# Side-chain changes in a minibinder against a plasmid stabilization protein

The target was a plasmid stabilization protein from the Terrabacteria group.

Target sequence: MMRWTMDKGPQYKVIVSERARQMLAGHVRFLAQKSPDAARRTKNELMNAIRSLSTMPERFPFLNAEFIPLNKYHKIFVEKWCLILYQIKDQTVYVDYIVDCRQDYGWLIR

Starting binder sequence: DDDFELFGFDFYDGYGPSEDHLEDIIIIIIVIITNIIENAKDPEIKEQAKQLLEKLKRIVKQNGEFSFEEFLKIAKELKKLVDKFMASQ

All structures and binding effects described here were predicted by computation, and none was measured experimentally.

## Helix 1 and the N-terminal loop

The first variant changed D to M at position 24, in binder helix 1, and K to F at position 61, in helix 2. Predicted binding was weaker than for the starting design, which remained the template. Binder D24 had formed a salt bridge with target R19 and a hydrogen bond to target Y97, while binder K61 lay against target F67. Methionine cannot reproduce those polar interactions, but the variant had no reliable pose, and neither change could be blamed alone.

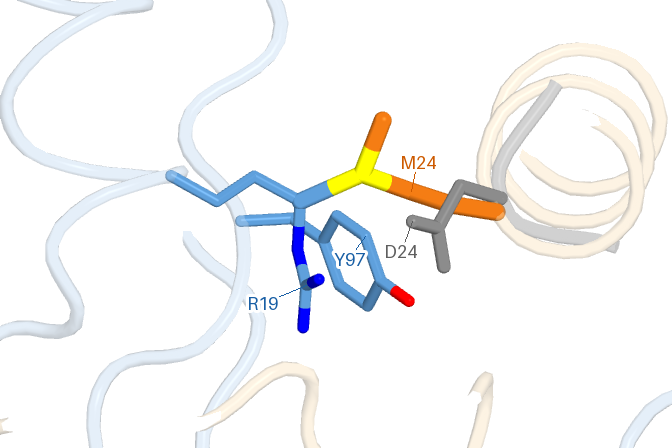
D to M at position 24 near target R19 and Y97, with the old side chain gray, the new one orange and target residues blue. In every panel, a dashed line is a polar contact in that particular model; only those that persist from model to model count as bonds in the text.

Changing F to N at loop position 9 together with I to R at position 30, in helix 1, gave a far poorer predicted binder. Binder F9 had rested on target V16, I50 and R51, and binder I30 on target F67. The new complex could not be modelled with confidence. Placing polar or charged groups on these largely nonpolar surfaces was a plausible cause.

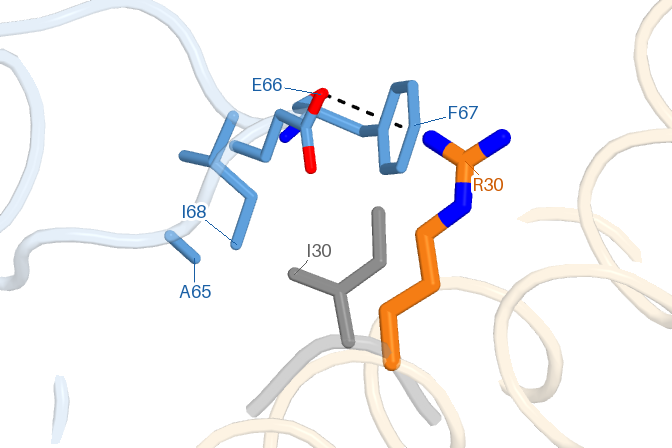
I to R at position 30, with target A65, E66, F67 and I68.

A variant with F to L at loop position 11 and V to R at position 31, in helix 1, was disfavored by the calculation. In the template, binder F11 touched target R21, and binder V31 sat against target L85 and V99. No dependable pose emerged. A long, charged arginine probably suited that aliphatic patch poorly, although the lost loop ring may also have mattered.

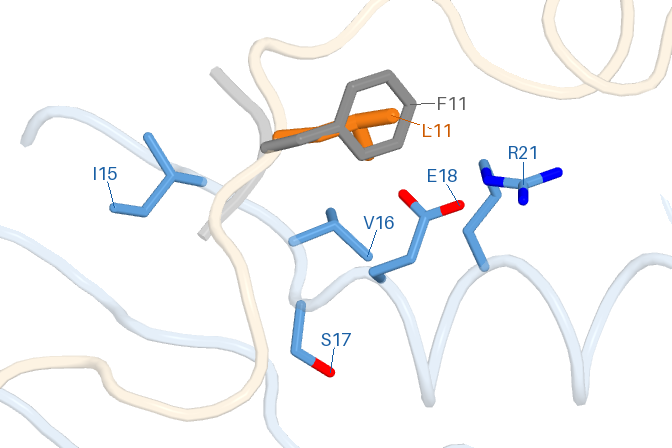
F to L at position 11, with target I15, V16, S17, E18 and R21.

With the single change of N to F at position 35, in helix 1, the design was predicted to bind more tightly and became the template. The asparagine had contacted only target C101, whereas the phenylalanine also reached target F77 and W81. Covering this aromatic patch with a ring apparently outweighed the loss of a salt bridge between binder E38 and target K75.

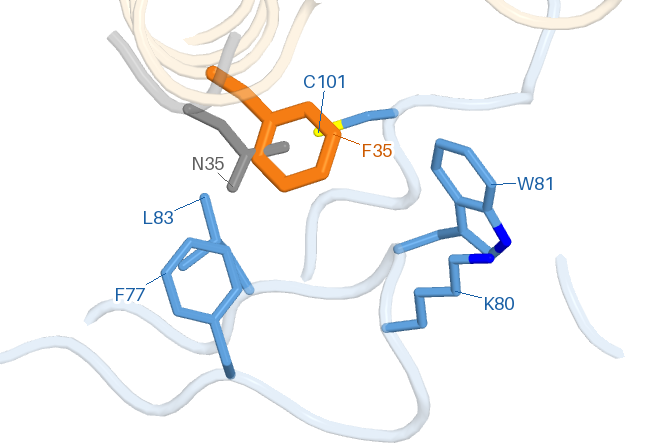
N to F at position 35, with target F77, K80, W81, L83 and C101.

## The aromatic patch and the loop contacts

The next variant combined D to N at loop position 10 with M to I at position 86, in helix 3, and was predicted to bind worse. Binder D10 had made a salt bridge with target K13 and a backbone hydrogen bond with target V16, but the asparagine held no stable contact. Binder I86 kept the methionine's contacts with target W81 and R102. The lost charge was thus the likelier cause, though the pose also moved and binder D3 lost its salt bridge to target K43.

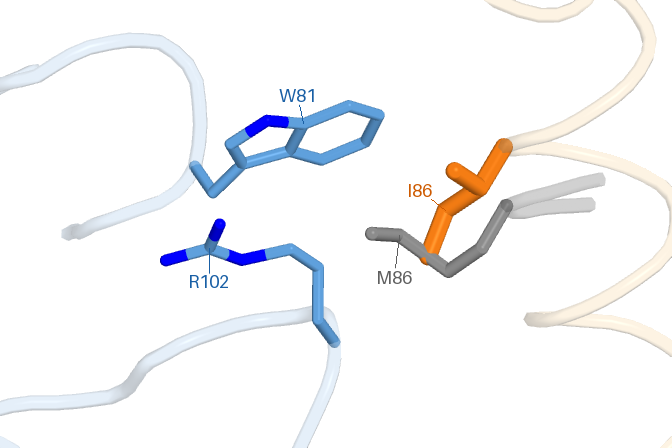
M to I at position 86, with target W81 and R102.

Predicted binding was much weaker after changing F to L at loop position 7 and F to A at position 35. Binder F7 had lain against target M47, and binder F35 against target F77, W81 and C101. The variant could not be placed reliably. Alanine was presumably too short to cover the aromatic patch, but its effect was not separated from that of the loop change.

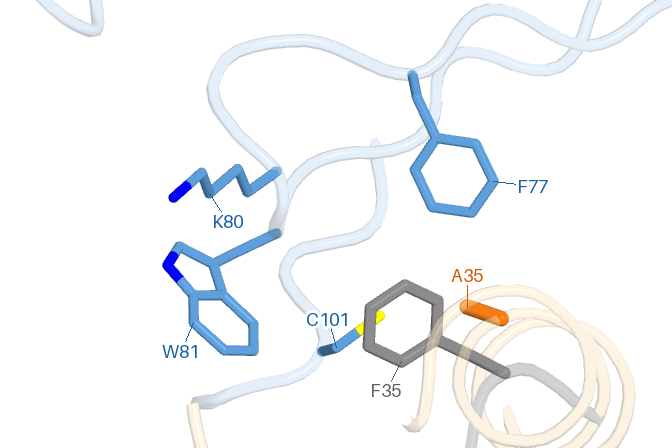
F to A at position 35, with target F77, K80, W81 and C101.

Changing P to L at loop position 17 made a poorer predicted binder. Neither residue touched the target consistently, so direct contacts did not explain the result. The binder shifted, regaining the salt bridge from its E38 to target K75 while its D3 and F7 lost contact with target K43 and M47, respectively. An indirect effect on the shape of the loop was possible.

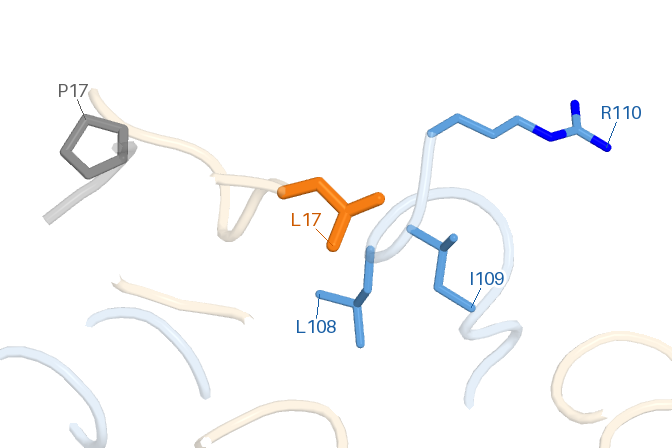
P to L at position 17, with the old binder overlaid on the new pose near target L108, I109 and R110.

## The target loops around F67 and I109

The calculation favored D to T at loop position 2 combined with I to V at position 30, and both changes entered the template. Position 2 had no persistent contact before or after. Binder V30 touched target A65 and E66 in addition to F67. In the shifted pose, binder I26 met target F67, binder F35 reached target L83 and binder E38 paired with target K75, although some loop contacts were lost. The smaller valine may have let helix 1 settle closer, but it was not tested alone.

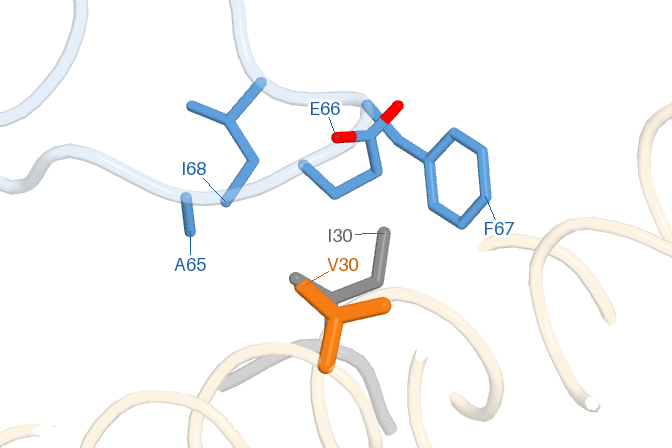
I to V at position 30, with target A65, E66, F67 and I68.

Predicted binding was essentially unchanged by I to T at position 25, in helix 1, with F to K at position 68, in helix 3, so the template was kept. Neither original residue had a steady partner. The threonine grazed target L108 and I109, the lysine lay against target I109, and binder I28 gained contact with target L108. These additions seemed to bring little net benefit.

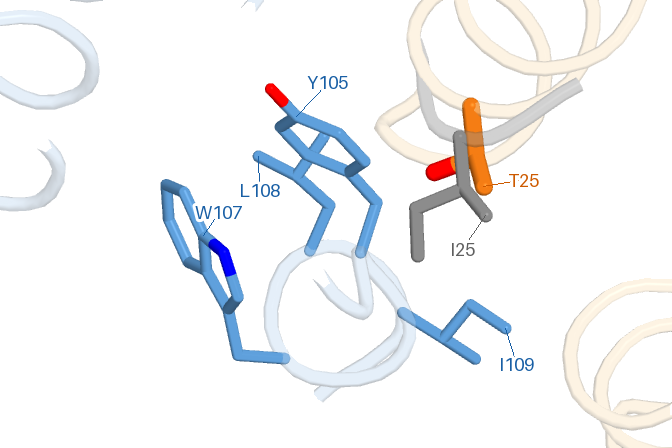
I to T at position 25, with target Y105, W107, L108 and I109.

## Loop aromatics and the middle of helix 1

A variant with F to L at loop position 4 was predicted to bind about as well as the template and was not retained. The phenylalanine had contacted target M47, I50 and R51, whereas the leucine met target R21 and L24 in an altered pose. The loop appeared able to exchange one resting place for another at little cost.

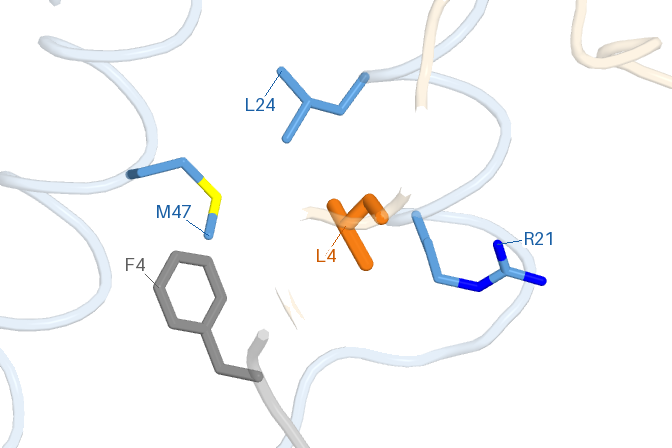
F to L at position 4, with the old binder overlaid on the new pose near target R21, L24 and M47.

Changing F to L at position 9 and I to V at position 28, in helix 1, left predicted binding similar and the template in place. Binder F9 had by then been touching target R21, and the leucine found no lasting partner. As the pose moved, position 28 exchanged target M23 for V99 while keeping Y105. Smaller nonpolar residues therefore seemed tolerable at both sites.

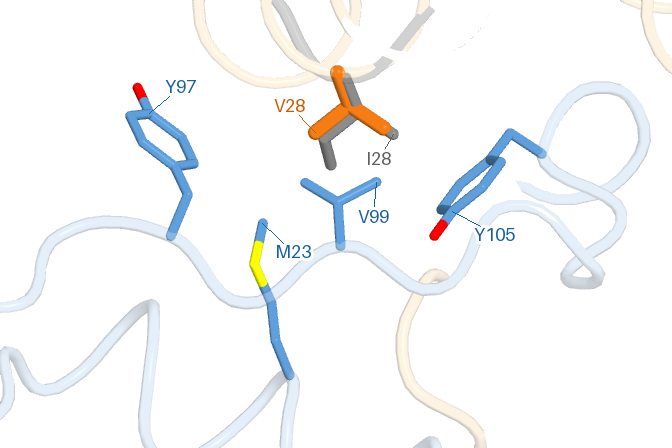
I to V at position 28, with target M23, Y97, V99 and Y105.

The calculation neither favored nor disfavored P to A at position 17 with D to V at position 24, and the pair was not adopted. The pose shifted, and the alanine lacked the contact that the proline made with target R110 in this template. The valine still touched target R19 but lost the salt bridge to it and the hydrogen bond to target Y97. The polar interactions of binder D24 were apparently dispensable in this setting.

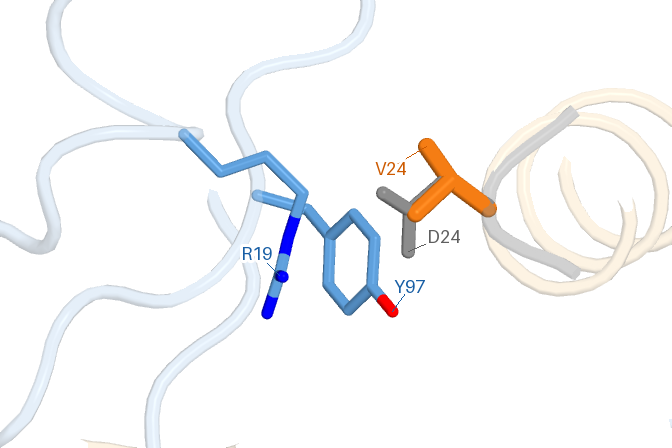
D to V at position 24, with target R19 and Y97.

Combining Y to F at loop position 12 with V to Y at position 60, in helix 2, gave a comparable predicted binder, which was set aside. Residue 12 moved from target Q22 and A25 to target W107 as the pose changed. Residue 60 stayed on target F67, while binder I26 lost contact with that ring. The larger side chain at position 60 gained no new partner, consistent with the flat result.

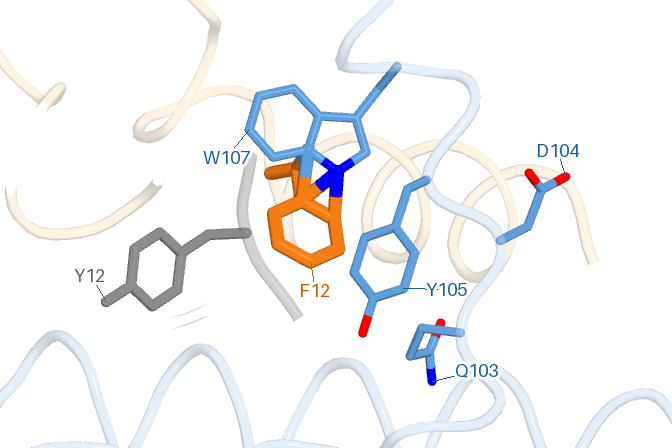
Y to F at position 12, with the old binder overlaid on the new pose near target Q103, D104, Y105 and W107.

With D to F at loop position 3 and I to L at position 27, in helix 1, predicted binding stayed about level and the template stood. Position 3 had no stable contact in either form. The leucine kept target Y97 and added target I68, but the binder moved and its I26 left target F67, which may have offset the gain.

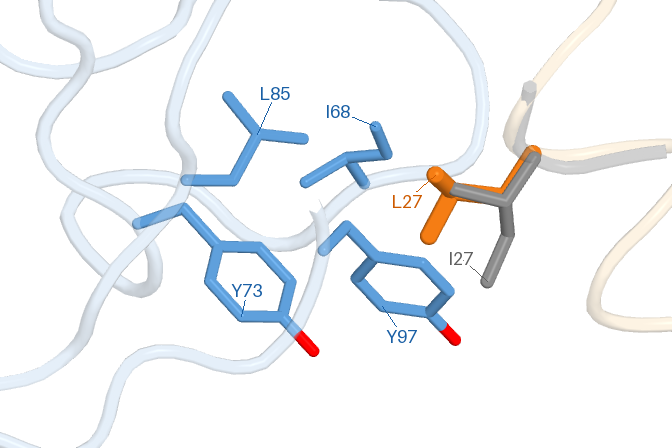
I to L at position 27, with target I68, Y73, L85 and Y97.

## Helices 1 and 3 and the target's C-terminal segment

A variant carrying I to T at position 27 and F to M at position 85, in helix 3, was predicted to bind better and became the template. The threonine touched target I68 as well as Y97, and the methionine replaced the ring against target W81. In the adjusted pose, binder L78 and K79 met target Y105 while binder I28 left it. Leucine at position 27 had also reached target I68 without a net gain, so that contact alone was an unlikely explanation, and neither change could be credited separately.

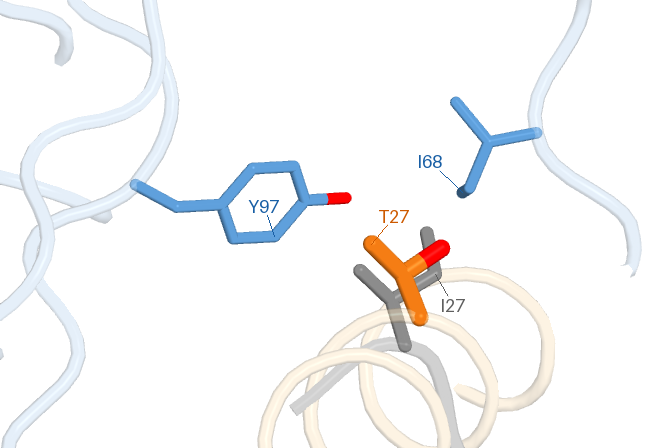
I to T at position 27, with target I68 and Y97.

Changing I to V at position 32, in helix 1, and A to N at position 75, in helix 3, made predicted binding stronger, and both changes were carried forward. The valine kept target C101 but gave up V99 and Y105. Where the alanine had touched target L108, the asparagine hydrogen-bonded to target D104 and the backbone of Y105, and lay against Y105 and I109. The pose moved, pairing binder Y15, H21 and E23 with target Y94, R110 and K72, respectively, while binder L78 and K79 left target Y105. An amide plausibly suited the polar groups of this target loop, although the valine may have contributed.

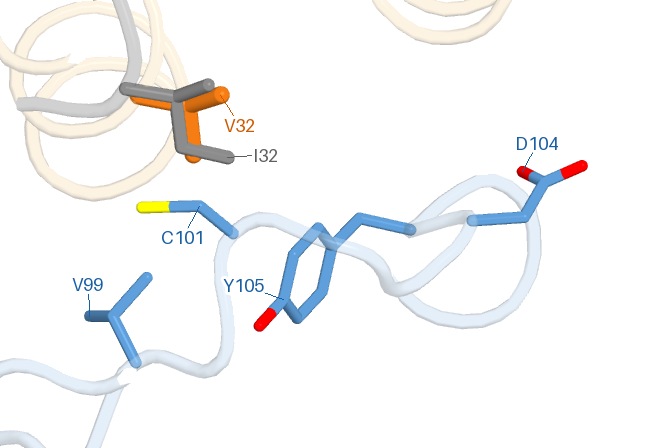
I to V at position 32, with target V99, C101, D104 and Y105.

The variant with D to E at position 10 and F to L at position 35 was predicted to bind more weakly. The glutamate kept the salt bridge to target K13 and added a backbone hydrogen bond to target V16, and the leucine retained target F77, W81, L83 and C101, so local partners did not explain the decline. Leucine may have filled the aromatic patch less well. Elsewhere, binder N39 gained contacts, but binder D13 approached the like-charged target E18 and binder H21 lost its hydrogen bond to target R110.

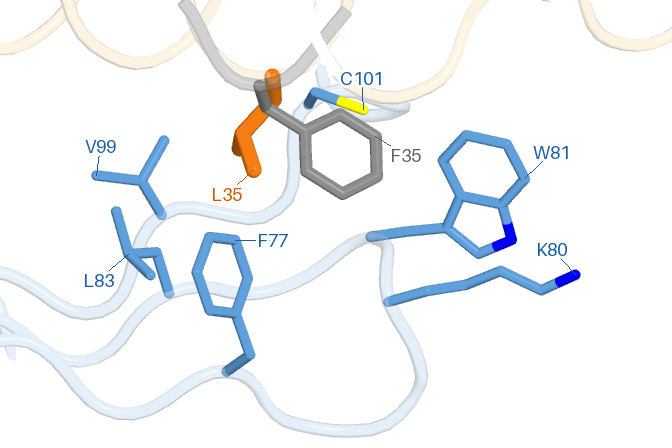
F to L at position 35, with target F77, K80, W81, L83, V99 and C101.

On its own, I to V at position 28 made little difference to predicted binding and was not kept. Like the isoleucine, the valine contacted target M23, Y97, Y105 and L108, suggesting that the extra carbon was not needed. Binder H21, V31 and F35 lost contacts with target R110, L85 and L83, respectively, without an evident penalty.

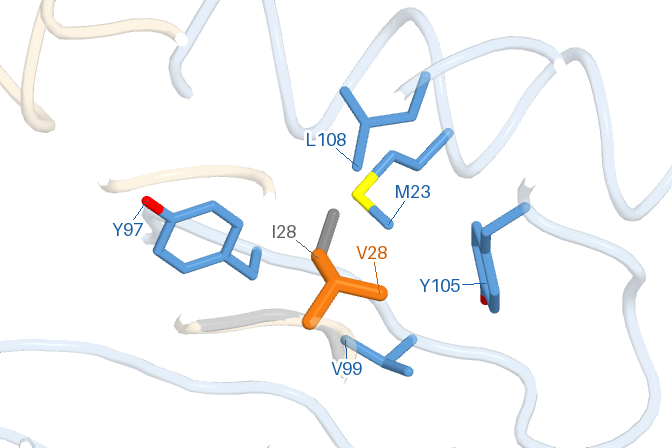
I to V at position 28, with target M23, Y97, V99, Y105 and L108.

## The whole interface

The best design carried T at positions 2 and 27, V at 30 and 32, F at 35, N at 75 and M at 85. It was predicted to bind far better than the starting design, and its interface was modelled with confidence.

Final binder sequence: DTDFELFGFDFYDGYGPSEDHLEDIITIIVVVITFIIENAKDPEIKEQAKQLLEKLKRIVKQNGEFSFEEFLKINKELKKLVDKMMASQ

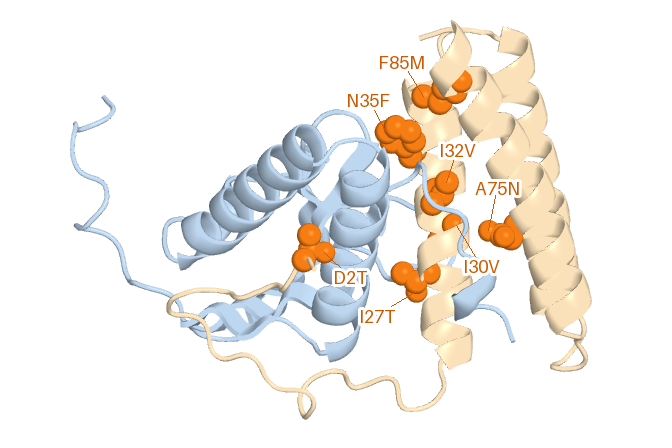
The final complex, with the target pale blue, the binder pale orange and side chains that differ from the start as orange spheres.

The predictions favored an interface carried by a mostly nonpolar face of helix 1. The clearest preference was for phenylalanine at binder position 35, against target F77, W81, L83 and C101, the only gain traced to a single change. Compact side chains suited the rest of that face: threonine at 27, isoleucine or valine at 28, and valine at 30, 31 and 32, together covering target F67, L85, Y97, V99 and C101. Helix 2 added packing around target F67.

Around this core, the favored designs had a hydrogen-bonding asparagine at binder position 75 facing target D104 and Y105, methionines at 85 and 86 on target W81, and aspartate at 10 opposite target K13. Several aromatic positions in the binder loop accepted similar nonpolar residues, and the salt bridge from binder position 24 could be lost in one setting without a net cost.

The calculation disfavored leucine at binder position 17. It also disfavored variants that put arginine at 30 or 31, replaced the ring at 35 with alanine or leucine, or put asparagine at 9 or 10, although each of these came with a second change that may have shared responsibility.